Interviewer: The target is a STAS/SEC14 domain-containing protein from Rhodospirillales.

Target sequence: MNMSASGLNPKSDIQVEEVRTFRLKSGQPFAIIGHNPQERLITDFWFGNFETEENFRLVGSHVCEMLKTGAYSYWMPDMRHLTQSFYCSEDWLANDVFPRAVSAGLERKAVVLPPNRNLPAGFDSFGSASNAIRKITDHRVSGFHDLDRAYNWLFEDNLQAMTG

Starting minibinder: MNIKNYEKDEETARWLVENNTEENFAAFLEVQADKALEKGDYDLLEKLLRFLKRALEEVKAQYPEDSDEYADVDGFLFLIVLALMYVRSKK

Here is the predicted structure of the unmutated complex.
């Protein structure tokens, strides 16, 4: 399955192939892992409620197995439609997943968050905070409320190299 | 060395929780992170990030889990956790 913003923002026309759909016991999908191997991009799209920590970790573990191949440099979790906190897995993400991703060669991770209700669509409501976090992480981790901004940031080093 | 002890600064934490706007958190983070980065002080960065994590956890607890506000705070909290992971790797 190809996911695209074509027609609305050509610079963000992201082509992502579905790798695996994760479903609740009811059969309802709660997450989809996708990728674009040419761009070395891995994505995980979240929908609604994943119910259990085991379900959350199943998706994260699959992403880690894909990263371990060395085929991916960019990771974009899309949480715009996630309605459940992943708080219970916070330590696992911090102490296990992220170190493994960096060891596997991850260059950048961009989290796409729900739009800020108090700002127009397409604005980064965490602007100053995101700048500080980007400085702290040496420009390797950031968050955005807009898919186009997240995608453009993931690949900005390539754009800078083309202008140099 | 920055003399500020974030671990024990309950007055600032309370103020941030009681005045929990994106502008206030961002301004606090930007100013304090710049000071720590200027000195290359990753211990101070970790303390700052843990301080903000605690404040954001308290703010998040004020909102229903299915609210947009909870999700926004949770997203910011996730970014703080990721920054903390990075900072720990530099020590």
């Amino acid at each position: 399955m190809n996911m695209s913003a074509s027609g609305l923002n050509p610079k963000s026309d992201i082509q992502v192939e579905e790798v695996r759909t994760f479903r609740l016991k009811s059969g309802q999908p709660f997450a989809i892992i996708g990728h674009n191997p040419q761009e070395r991009l891995i994505t995980d799209f979240w929908f609604g409620n994943f119910e259990t920590e085991e379900n959350f970790r199943l998706v994260g573990s699959h992403v880690c197995e894909m990263l371990k191949t060395g085929a991916y440099s960019y990771w974009m979790p899309d949480m715009r439609h996630l309605t459940q906190s992943f708080y219970c897995s916070e330590d696992w993400l911090a102490n296990d997943v992220f170190p493994r991703a960096v060891s596997a060669g991850l260059e950048r991770k961009a989290v796409v968050l729900p739009p800020n209700r108090n700002l127009p669509a397409g604005f980064d409501s965490f602007g100053s905070a995101s700048n500080a976090i980007r400085k702290i992480t040496d420009h390797r981790v950031s968050g955005f409320h807009d898919l186009d901004r997240a995608y453009n940031w993931l690949f900005e080093d390539n754009l800078q190299a083309m202008t140099g | 060395m920055n003399i500020k002890n974030y671990e024990k600064d309950e007055e600032t934490a309370r103020w941030l929780v009681e005045n929990n706007t994106e502008e206030n958190f961002a301004a606090f983070l930007e100013v304090q992170a710049d000071k720590a980065l200027e000195k290359g002080d990753y211990d101070l960065l970790e303390k700052l990030l843990r301080f903000l994590k605690r404040a954001l956890e308290e703010v998040k607890a004020q909102y229903p889990e299915d609210s947009d506000e909870y999700a926004d705070v949770d997203g910011f909290l996730f970014l703080i956790v990721l920054a903390l992971m990075y900072v720990r790797s530099k020590k």

All structures and outcomes here come from computation, not laboratory measurement.

Suppose someone swaps in L49Y. Would that upgrade binding?

Designer: No, a predicted downgrade. Leu49, in the binder's third helix, only grazes target Ile136. Tyrosine packs against it, but the binder shifts. The fourth helix gains contacts while the second loses its hold on target Ala129, Ala132 and Ile136, apparently a poor trade.

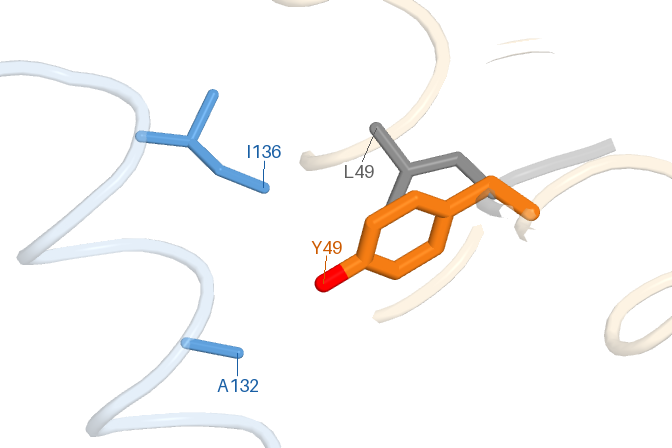
L49Y near target Ala132 and Ile136, with the old side chain gray, the new orange and target residues blue. Only one of the repeated predictions is pictured each time, with dashes for its possible hydrogen bonds; the text counts only contacts that most of the models share.

Interviewer: Does E30N make the binder stickier?

Designer: Yes, stickier in the prediction. Glu30, in the second helix, just brushes target Ser128 and Ala132. The shorter, neutral asparagine hydrogen-bonds to Ser128's backbone and packs on Ala132, perhaps outweighing binder Met85's lost contact with target Phe98. This becomes the reference.

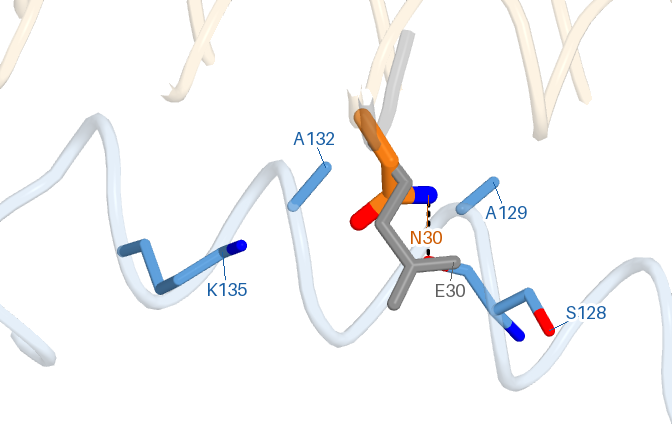
E30N beside target Ser128, Ala129, Ala132 and Lys135.

Interviewer: What's the likely effect of V87A?

Designer: Likely a large loss in binding. Val87, in the fourth helix, lightly touches target Ile136. Alanine loses that touch while binder Leu29 gains one there, which hardly explains such a drop.

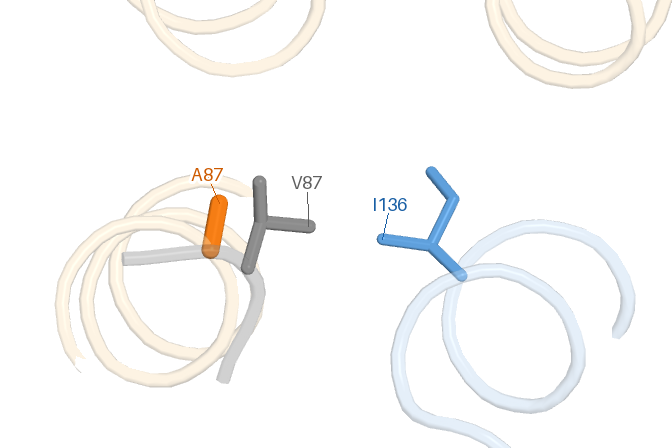
V87A near target Ile136.

Interviewer: Would V87I be an upgrade?

Designer: No, a large predicted downgrade. The longer side chain packs on target Ile136, and binder Met85 regains target Phe98, so the contacts don't account for it. Valine stays.

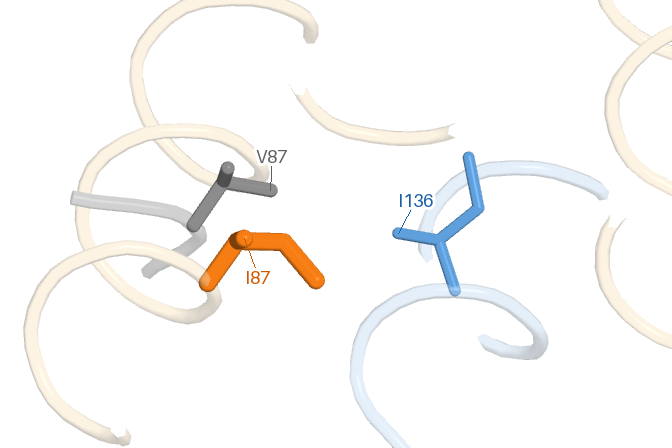
V87I near target Ile136.

Interviewer: Does E22R/A33V/D68S make it stickier?

Designer: No, far less sticky by prediction. In the reference, binder Glu22 skims the target loop around Ser125 and Phe126, Ala33 meets target Ile136, and Asp68 meets target Arg117. This candidate has no reliable placement, and no single mutation can be blamed.

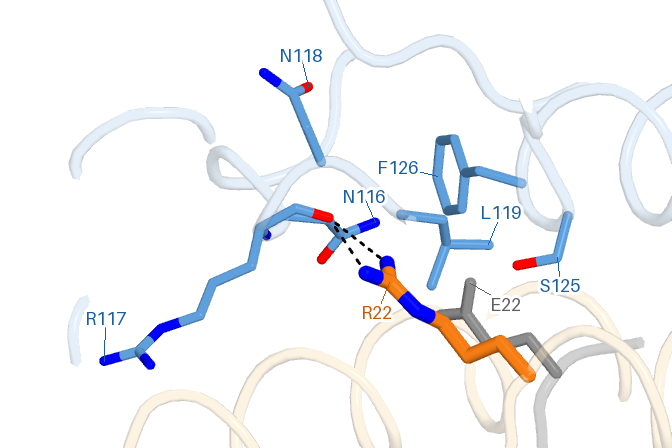
E22R by target Asn116, Arg117, Ser125 and Phe126.

Interviewer: What's the likely effect of E22D?

Designer: Likely a gain. Aspartate itself only grazes target Ser125, but its second-helix neighbors settle differently. Glu23's backbone hydrogen-bonds to that serine, Ala26 packs on it, and Leu29 takes over target Ala129 from Ala26. Binder Asp72 loses its bond to target Asn118. The shorter acid may let the helix seat better, and this is the new reference.

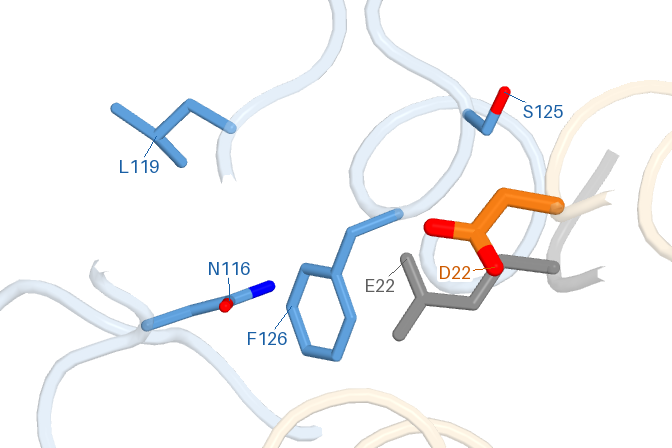
E22D near target Asn116, Leu119, Ser125 and Phe126.

Interviewer: Suppose we swap in D72E. An upgrade?

Designer: No, a steep predicted downgrade. Asp72, in the fourth helix, packs on and hydrogen-bonds to target Asn116. Glutamate keeps the charge but scarcely makes contact, suggesting that length matters for this bond. Extra second-helix packing doesn't compensate.

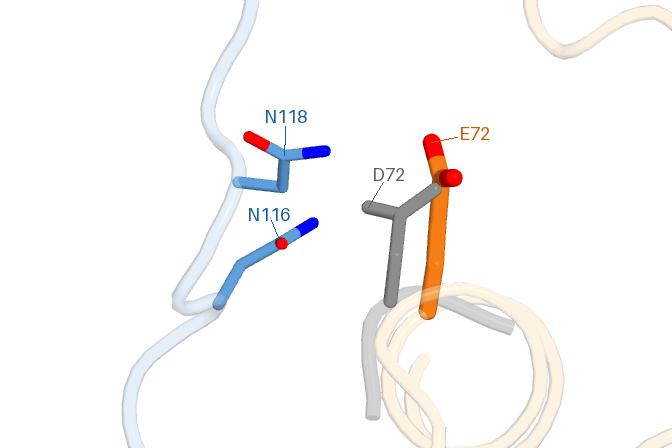
D72E beside target Asn116 and Asn118.

Interviewer: Does A33S/G75F/V81F make it stickier?

Designer: Yes, it's predicted to be stickier. Binder Gly75 offered almost nothing, whereas phenylalanine covers target Leu113, Asp124 and the stretch from Gly143 to His145. Binder Phe81 keeps valine's contacts with target Tyr87 and Glu90, adding target Phe86 and Leu93. Ser33 stays on target Ile136. Binder Asp22 now hydrogen-bonds to target Ser128, while Glu23 and Ala26 release target Ser125. Burying the rings plausibly helps, though the credit is shared. All three mutations enter the reference.

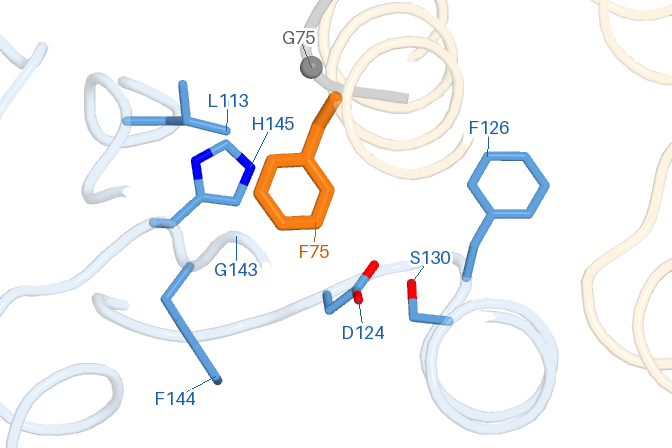
G75F among target Leu113, Asp124, Gly143, Phe144 and His145.

Interviewer: What's the likely effect of D72F?

Designer: Likely a large loss. Binder Asp72 now hydrogen-bonds to target Asn116 and Ser125. A bulky ring can make neither bond, which may be why no convincing complex emerges.

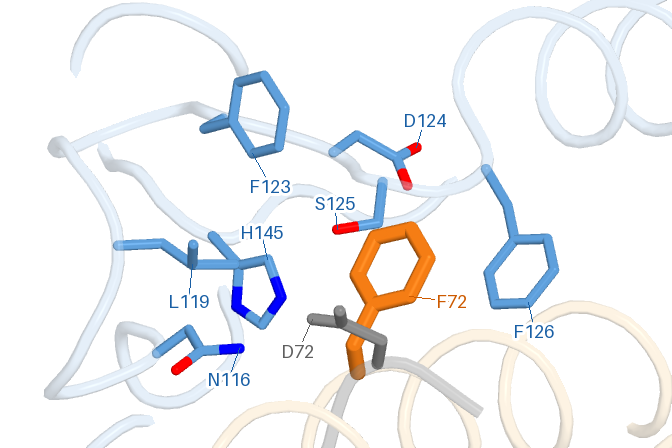
D72F laid onto the earlier pose, near target Asn116, Ser125 and Phe126.

Interviewer: Would T21I be an upgrade?

Designer: No, a major predicted downgrade. Thr21, in a binder loop, brushes target Phe126, and isoleucine makes no lasting contact. Binder Asp22 loses a bond to target Ser128, and Val73 leaves target Phe126. Threonine may help position the start of the second helix.

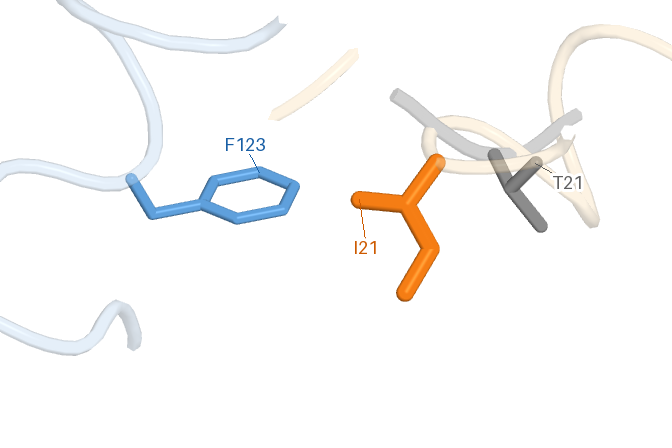
T21I near target Phe123, with the old binder laid onto the new pose.

Interviewer: Does K53I make it stickier?

Designer: No, it's modelled as less sticky. Neither side chain at this third-helix position holds steady contact with the target. Binder Asp22 loses its bonds to target Ser128, although Asn30 gains one, so the cost seems indirect.

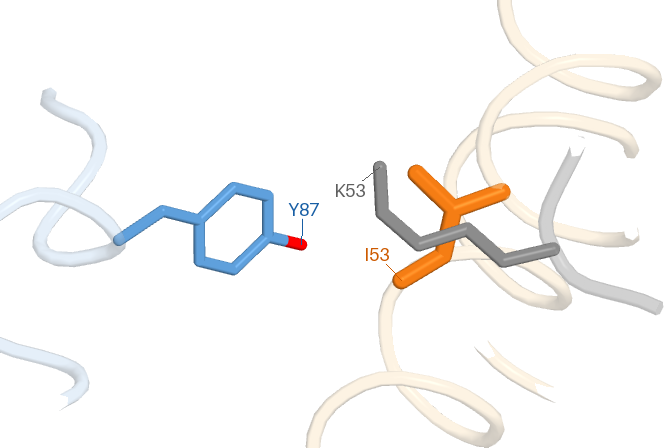
K53I near target Tyr87.

Interviewer: What's the likely effect of D22E/F76Y/V87Q?

Designer: Likely a large loss. Binder Asp22 bonds to target Ser128 and Ala129, while glutamate finds no steady partner. Binder Tyr76 keeps target Ala129 but trades Phe126 and Ile133 for Phe123. Gln87 gains a bond to target Ile136's backbone. Losing polar anchoring and hydrophobic packing could both contribute, but I can't separate the mutations.

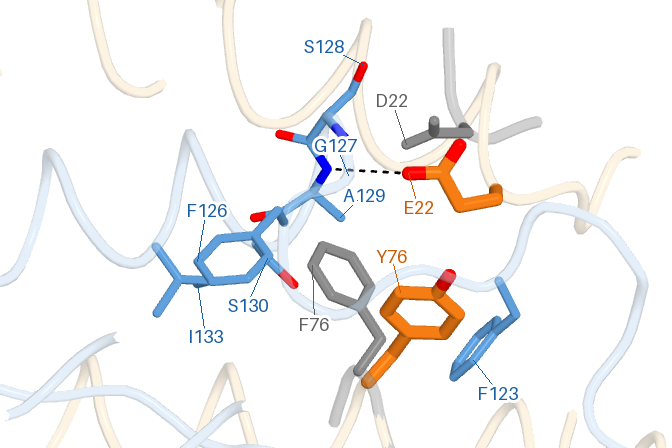
D22E and F76Y near target Phe123, Phe126, Ser128, Ala129 and Ile133.

Interviewer: Suppose someone tries S33F. An upgrade?

Designer: No, a large predicted downgrade. Both residues pack on target Ile136, but along the same helix Asp22 loses contacts with target Ser128, and Ala26 leaves target Ala129. The ring may prop the helix away.

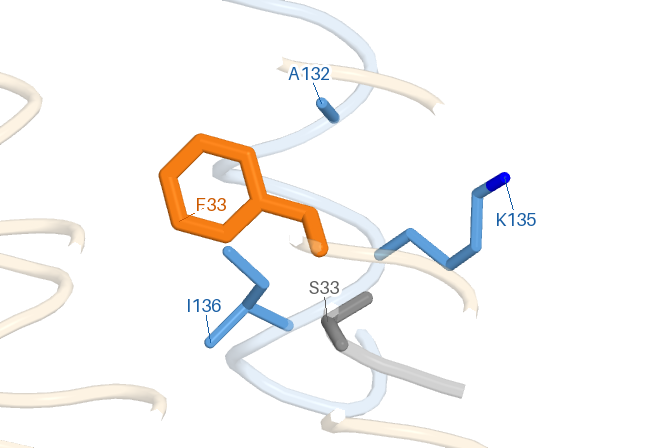
S33F beside target Ala132, Lys135 and Ile136.

Interviewer: Does V87I make the current reference stickier?

Designer: No, about equally sticky in the prediction, so valine stays. Isoleucine again packs on target Ile136, while binder Tyr86 loses that contact. The same mutation was costly earlier, so its effect evidently depends on the surrounding design.

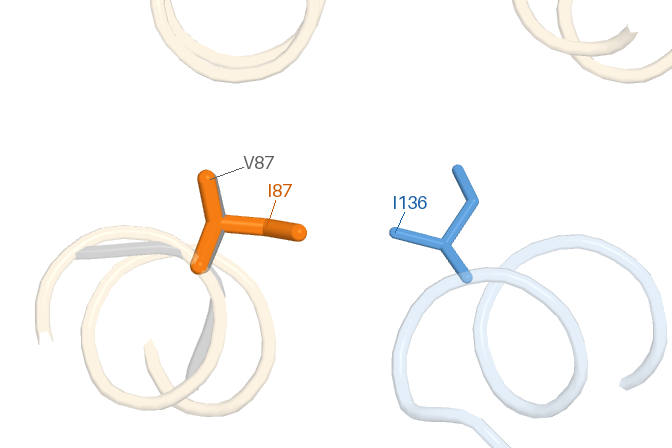
V87I next to target Ile136.

Interviewer: What's the likely effect of R88A?

Designer: Likely a large loss. Arg88, late in the fourth helix, forms salt bridges with target Glu90 and Asp91. Alanine makes no steady contact, the binder shifts, and even its distant Asp22 lets go of target Ser128. The charge pairing probably steadies the whole arrangement.

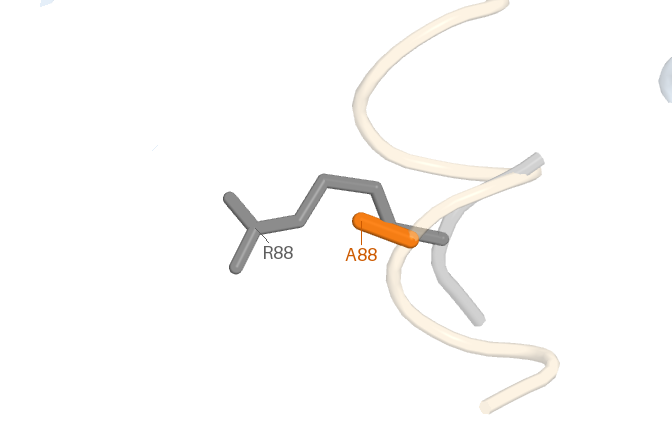
R88A, with the old binder laid onto the new pose and no target residue close enough to draw.

Interviewer: Would F25Q/S33D/F81A be an upgrade?

Designer: No, a severe predicted downgrade, with no trustworthy pose. The mutations remove binder rings from target Phe126 and from the patch around target Phe86 and Leu93, and put a charge against hydrophobic target Ile136. Any of these could hurt.

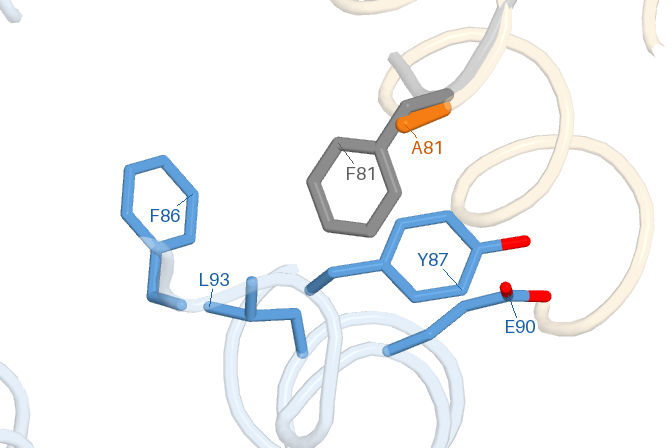
F81A laid onto the earlier pose, beside target Phe86, Tyr87, Glu90 and Leu93.

Interviewer: Does Y86E make it stickier?

Designer: No, it's expected to be far less sticky, and its placement becomes uncertain. Binder Tyr86, in the fourth helix, nestles among target Phe98, Ile136, Thr137, Arg140 and Val141. Despite the arginine, that largely nonpolar site probably suits a ring better than an acid.

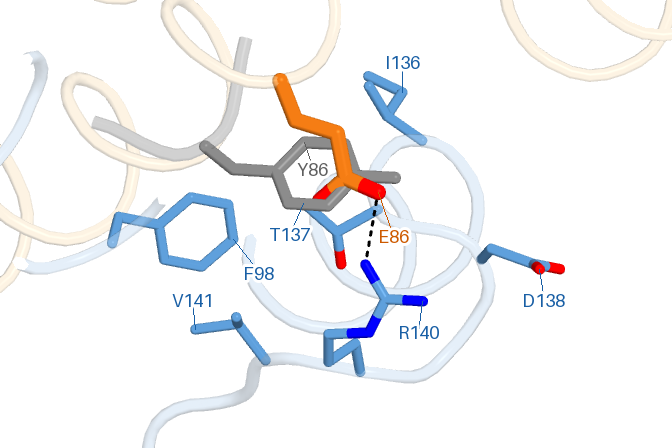
Y86E among target Phe98, Ile136, Thr137, Arg140 and Val141.

Interviewer: What's the likely effect of L79N?

Designer: Likely no real change. Leu79, in the fourth helix, packs on target Ser130 and Gly143. Asparagine gives up the serine but hydrogen-bonds to the glycine's backbone, apparently an even exchange. Leucine stays.

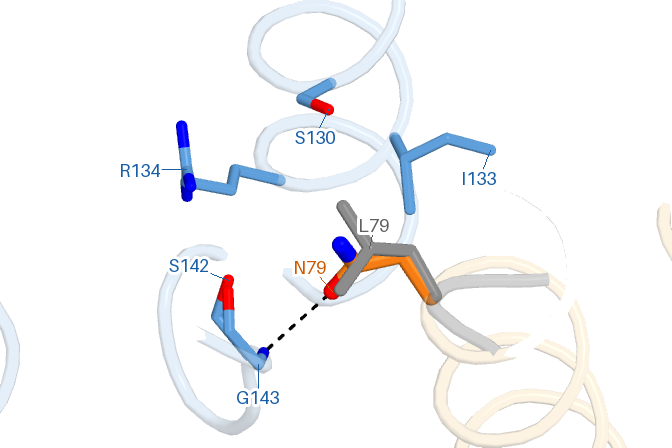
L79N near target Ser130, Ser142 and Gly143.

Interviewer: Which design comes out best?

Designer: The one carrying E22D/E30N/A33S/G75F/V81F. It's predicted to bind far better than the start, with a confidently modelled interface.

Its sequence: MNIKNYEKDEETARWLVENNTDENFAAFLNVQSDKALEKGDYDLLEKLLRFLKRALEEVKAQYPEDSDEYADVDFFLFLIFLALMYVRSKK

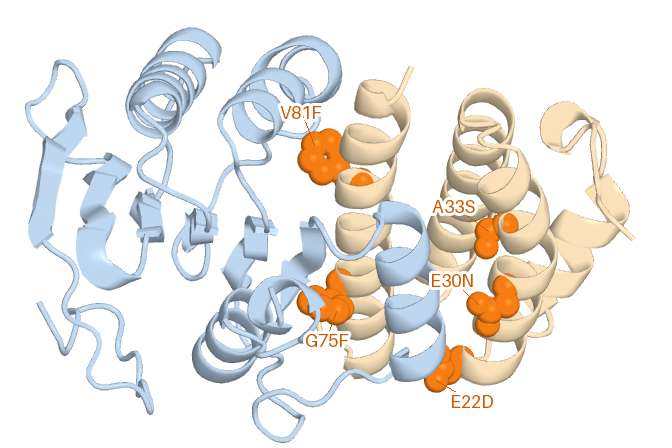
The final complex, target pale blue and binder pale orange, with side chains that differ from the start as orange spheres.

Interviewer: So what does this target want from a binder?

Designer: The predictions favor a broad hydrophobic face on the binder's fourth helix. Phe75, Phe78 and Leu82 cover the target's strands, Phe76 meets target Phe126 and Ile133, Phe81 reaches target Phe86 and Leu93, and Met85 and Tyr86 meet target Phe98 and Val141. The second helix lies along the target's helix, with Phe25 and Leu29 packing and a small residue at 33 facing target Ile136.

They also favor precisely sized polar anchors: binder Asp22 for target Ser128, Asp72 for target Asn116 and Ser125, and Arg88 for target Glu90 and Asp91. Asparagine is preferred over glutamate at binder position 30, though it keeps no steady contact in the final model. Position 79 accepts leucine or asparagine.

They disfavor rings at binder positions 33, 49 and 72, a longer acid at 72, an acid at 86 and alanine at 87 or 88. Binder Thr21 and Lys53 are best kept despite touching little, since replacing either is predicted to loosen Asp22's hold on the target.